The binder covered a surface built mostly from β-strands, with both hydrophobic and charged side chains, on a nitrate reductase from Alcaligenaceae (the sequence may represent a single domain). The starting design, a helical minibinder of 83 residues, met this surface with its first and fourth helices. Every structure described here, and every gain, loss or lack of effect, was computed rather than measured.

Target sequence: MAGESNHGKSYQHLRVAMRIASLLVRTGNMIEAEQAVSAIPGVEIHARDEKSGTLLVTVEDGEGYAVADSLSAISLAKPVLCATLIYEHTEELPEPMGA

Starting binder sequence: SRLELYLRILKELFIITGLYRMGALNVDEVVERLKELFTEEEAERAKRIIEEKFEKYGLNDEQKTQVVGDVAIKILDESFANQ

Each mutant carried one change to the binder and was compared with the parent, meaning the best design up to that point.

## Mutant 1: Y6E

Y6E moved predicted binding essentially nowhere. In the parent, Y6 on the binder's first helix lay against target E91 and formed a hydrogen bond with it. Glutamate gave up both interactions and placed a negative charge near that acidic residue, while binder L7 gained a contact with target L93. Either the tyrosine contributed little or the new contact offset its loss. The change was not kept.

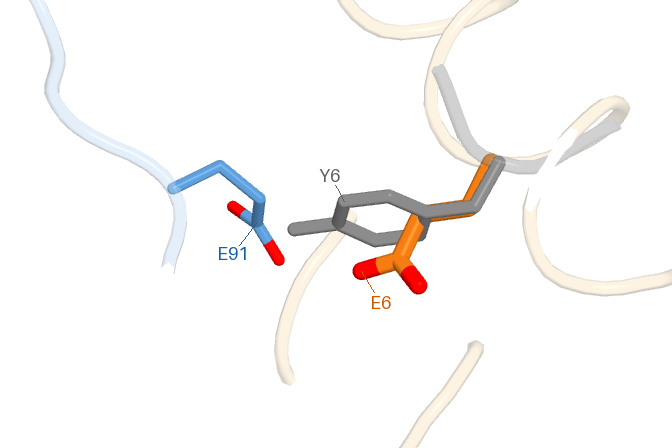
Y6E beside target E91, with the old side chain in gray, the new one in orange and target residues in blue. The close-ups each come from a single predicted structure, whose polar contacts are dashed; the text follows the consensus of the predictions, so the two can differ.

## Mutant 2: I15Y

When I15Y was introduced, the predicted complex was far weaker. I15, also on the first helix, had rested against target H46. With tyrosine the binder could not be placed reliably, so there were no new contacts to examine. The aromatic ring may have been too large for this site, and isoleucine was retained.

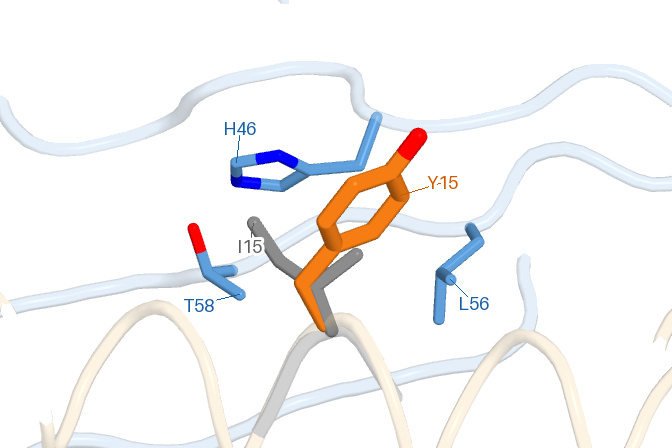
I15Y with target H46, L56 and T58.

## Mutant 3: Y6N

Relative to the parent, Y6N left the modelled interaction about as strong as before. The shorter asparagine only grazed target E91, replacing neither the packing nor the hydrogen bond of tyrosine. Together with Y6E, this suggested that the design depended little on those interactions. The parent was unchanged.

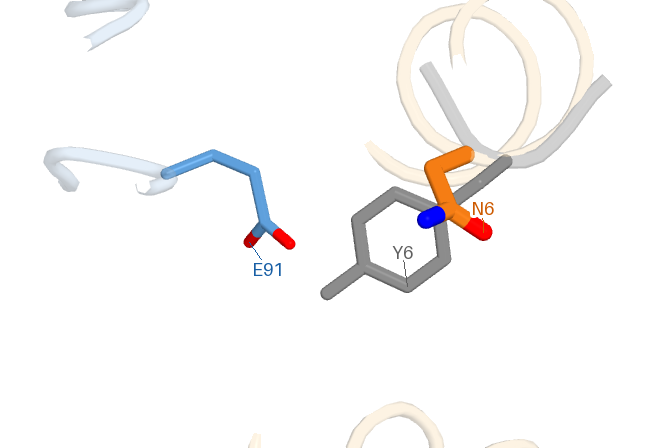
Y6N next to target E91.

## Mutant 4: K11Y

The interface of K11Y was predicted to be much poorer than the parent's. Binder K11 had lain against target I20 and formed salt bridges with target E44 and E60. Lysine suits such a site because its hydrocarbon stem can cover a nonpolar residue while its charged tip reaches the carboxylates. The uncharged, bulkier tyrosine yielded no dependable binding model and was discarded.

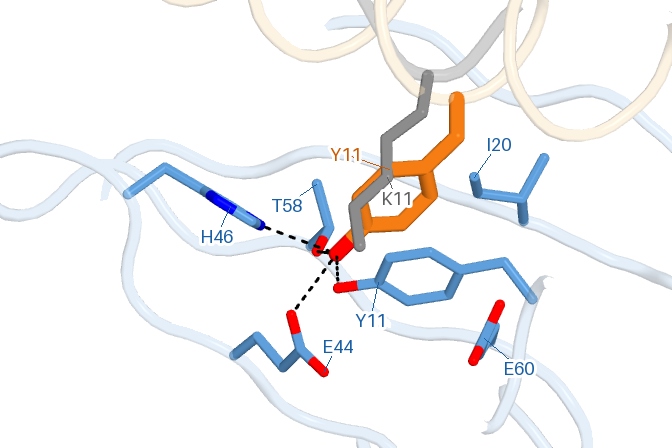
Binder change K11Y among target I20, E44, H46, T58 and E60.

## Mutant 5: L19F

Here L19F lowered predicted binding. Binder L19 had made a hydrophobic contact with target L56, whereas phenylalanine settled against target A47 instead. The rigid ring probably fitted this patch less well than an aliphatic side chain, and leucine stayed.

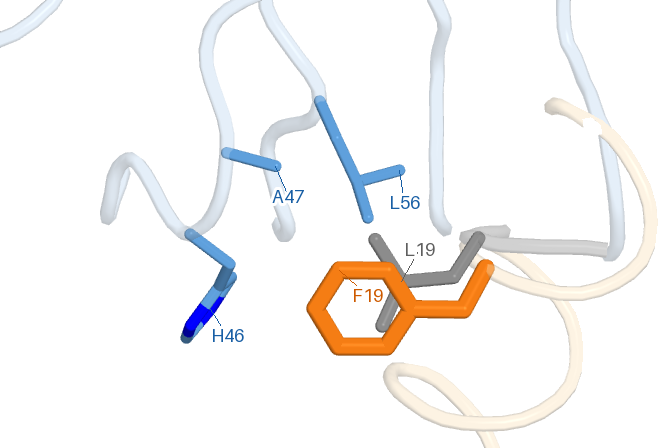
L19F near target H46, A47 and L56.

## Mutant 6: I15L

I15L pushed computed binding sharply downward. The contact of binder I15 with target H46 gave way to a model in which the binder's position was uncertain. Leucine matches isoleucine in size and is similarly hydrophobic, so the loss pointed to shape: isoleucine branches at the β-carbon, and leucine one carbon farther out. The change was dropped.

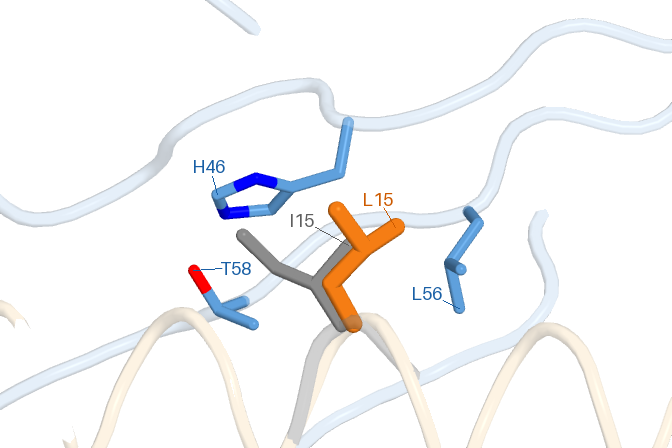
I15L with target H46, L56 and T58.

## Mutant 7: I15Q

With I15Q in place, the complex was again expected to be far weaker. Glutamine put a flexible, polar side chain where isoleucine had met target H46, and no trustworthy arrangement of the two chains emerged. Like tyrosine and leucine, it lacks a β-branch, although its polarity may also have mattered. It was not carried forward.

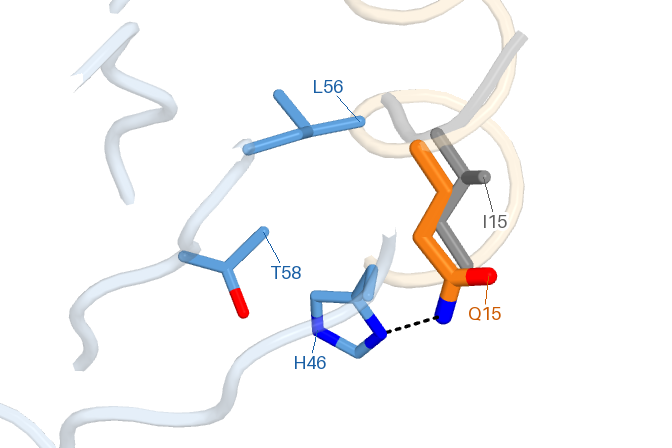
I15Q alongside target H46, L56 and T58.

## Mutant 8: L19V

Compared with the parent, L19V made the predicted interaction neither appreciably stronger nor weaker. Valine gave up leucine's packing on target L56 and only brushed that residue and target A47. Losing the L56 contact therefore seemed inexpensive, which made added bulk the likelier cause of the L19F result. The parent kept its leucine.

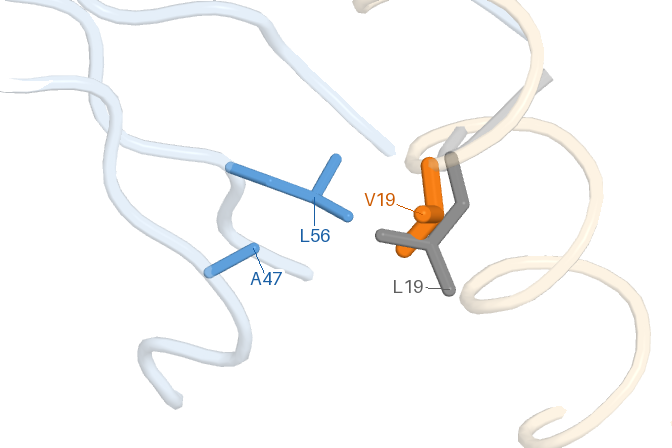
L19V facing target A47 and L56.

## Mutant 9: K11E

For K11E, the computed interface was much worse than that of the parent. The change reversed the charge of the binder residue that had paired with target E44 and E60, and the binder no longer had a well-defined placement. Repulsion was plausible, but neutral tyrosine had fared badly too, so loss of the salt bridges was the simpler shared explanation. Lysine remained.

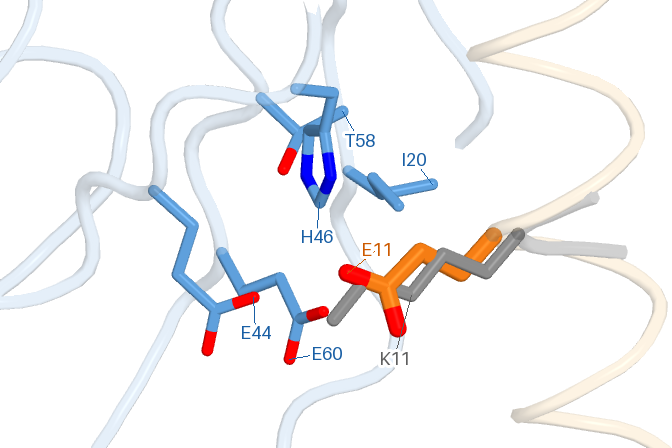
K11E among target I20, E44, H46, T58 and E60.

## Mutant 10: F14W

In this mutant, F14W reduced predicted binding. F14, in the middle of the binder's first helix, had touched target I20, A21, S22, Y87, E88 and H89. Tryptophan kept all but E88 and H89, but the binder shifted on the target, and binder Y6 and L7 lost their contacts with target E91, including the hydrogen bond. The larger ring appeared to displace the helix, and the change was rejected.

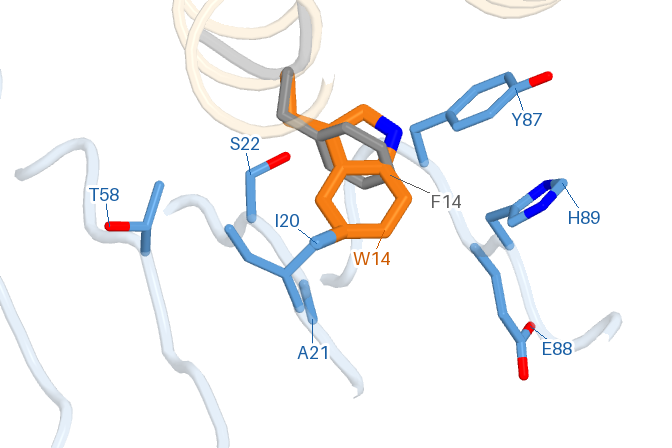
F14W with target I20, A21, S22, T58, Y87, E88 and H89.

## Mutant 11: I15V

I15V left computed binding basically where it was. Valine rested against target H46 just as isoleucine had. It is one carbon smaller but shares the β-branch, which supported the idea that this site preferred a compact side chain branched near the backbone. With no gain, the parent stood.

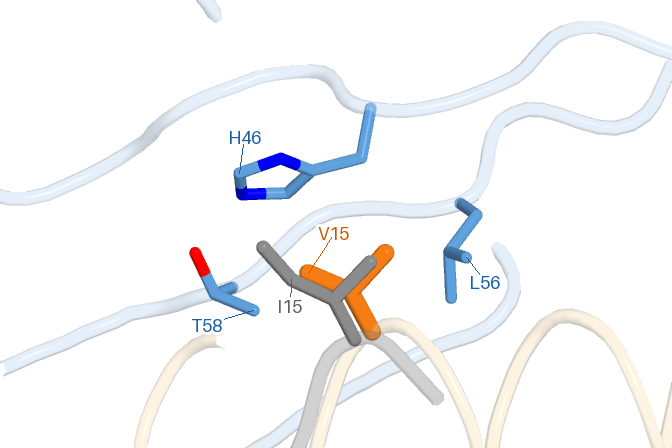
I15V with target H46, L56 and T58.

## Mutant 12: F14I

Once F14I was introduced, the predicted complex was far tighter. Isoleucine kept phenylalanine's contacts with target I20, A21, S22 and Y87 and lost those with E88 and H89, while binder L7 gained target L93. The contacts alone did not explain the gain: tryptophan had touched the same residues, and the L93 contact had appeared in Y6E without a net benefit. A smaller aliphatic side chain may have let the helix sit more comfortably on the strands. This mutant became the parent.

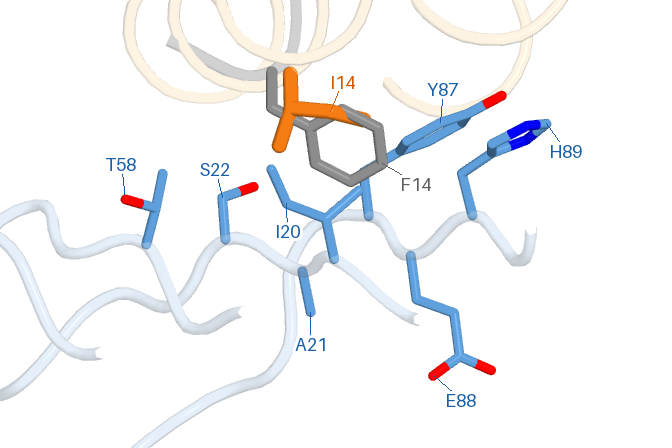
F14I with target I20, A21, S22, T58, Y87, E88 and H89.

## Mutant 13: L10N

Relative to the new parent, L10N made the modelled interaction much weaker. Binder L10 had packed against target H89, but asparagine made only glancing contact with H89 and target I20, and binder L7 lost its contact with target L93. The polar amide probably could not replace leucine's nonpolar packing, loosening this end of the helix. The change was not adopted.

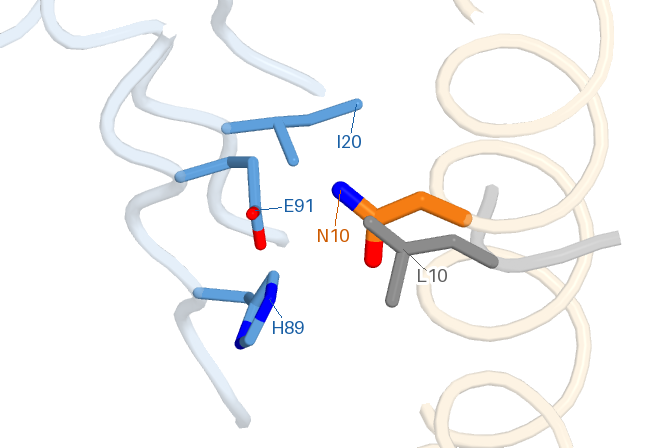
L10N near target I20, H89 and E91.

## Mutant 14: I15L

The interface of I15L, now made on the F14I parent, was predicted to be worse than that parent's. This time the binder held a defined position, and leucine touched target H46 as isoleucine had. The penalty was milder than before, perhaps because I14 seated the helix better. An unchanged contact partner could not account for the loss, which again suggested a matter of shape. Isoleucine was kept.

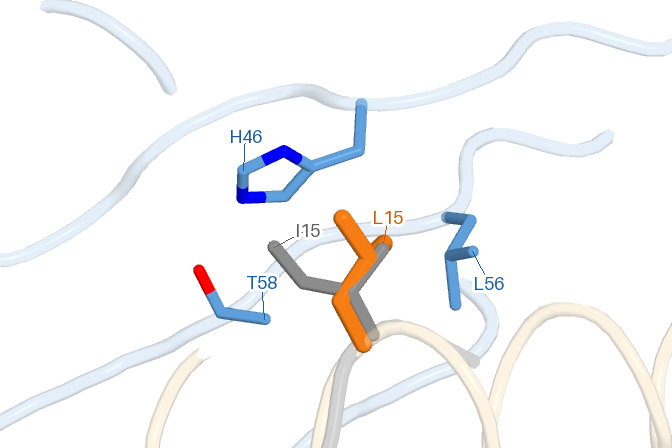
I15L on the F14I parent, with target H46, L56 and T58.

## Mutant 15: Y6R

Here Y6R raised predicted binding. Arginine preserved tyrosine's packing against target E91 and replaced the hydrogen bond with a salt bridge. Glutamate and asparagine had made little difference at this position, albeit on the earlier parent, so the gain was most plausibly due to a long, positive side chain pairing with the carboxylate. This mutant, carrying F14I+Y6R, became the parent.

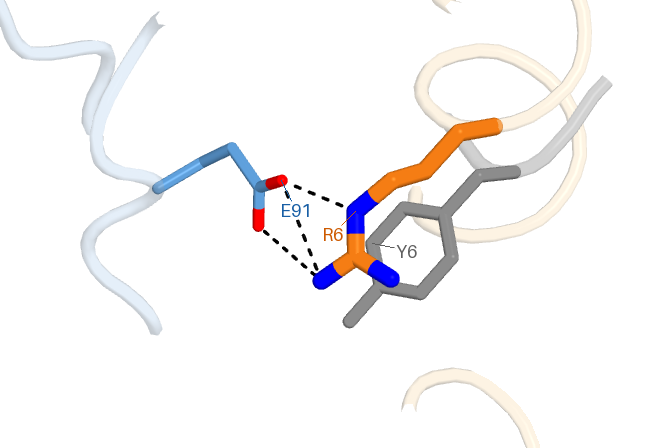
Y6R beside target E91.

## Mutant 16: A72L

A72L pushed predicted binding essentially neither up nor down. Position 72 lay on the binder's fourth helix, and neither alanine nor leucine made lasting contact with the target. The extra hydrophobic bulk apparently had no target surface to cover, and the change was left out.

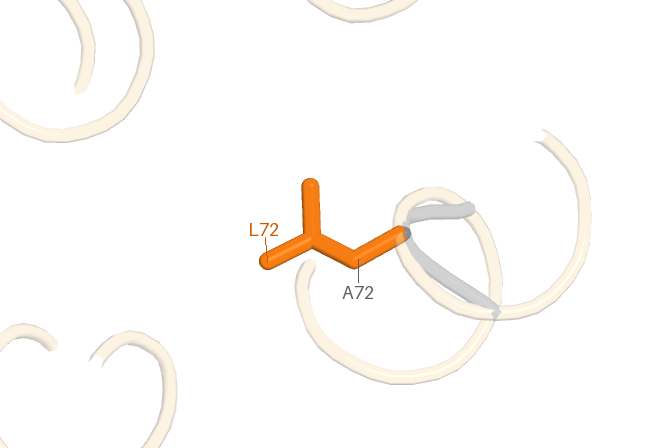
A72L, with no target residue close enough to be drawn.

## Final design and preferences of the target

The best design overall carried F14I+Y6R. It was predicted to bind far better than the starting design, and its interface was modelled with confidence.

Final binder sequence: SRLELRLRILKELIIITGLYRMGALNVDEVVERLKELFTEEEAERAKRIIEEKFEKYGLNDEQKTQVVGDVAIKILDESFANQ

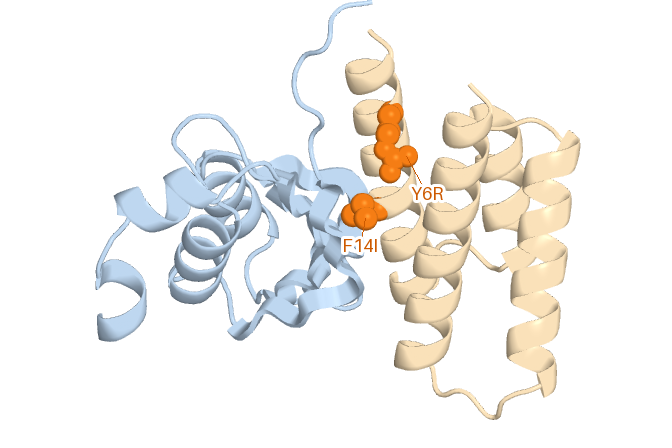
The whole final complex, with the target in pale blue, the binder in pale orange and the side chains that differ from the start as orange spheres.

Binder R21 and M22, together with Q66, G69, D70 and I73 on the fourth helix, also met the target, and G69 and D70 formed hydrogen bonds with target Y87. None of these was varied, so their importance remained untested.

The predictions favored a first helix that laid compact aliphatic side chains on the target's strands and offered positive charges to its glutamates. On the binder, this meant isoleucine at position 14 against target I20, A21, S22 and Y87, leucine at 10 against target H89, and isoleucine or valine at 15 against target H46. Position 19, near target L56, accepted leucine or valine. Lysine at 11 paired with target E44 and E60, and arginine at 6 with target E91. The predictions disfavored aromatic rings at 14, 15 and 19, leucine or glutamine at 15, asparagine at 10, and removal or reversal of the charge at 11.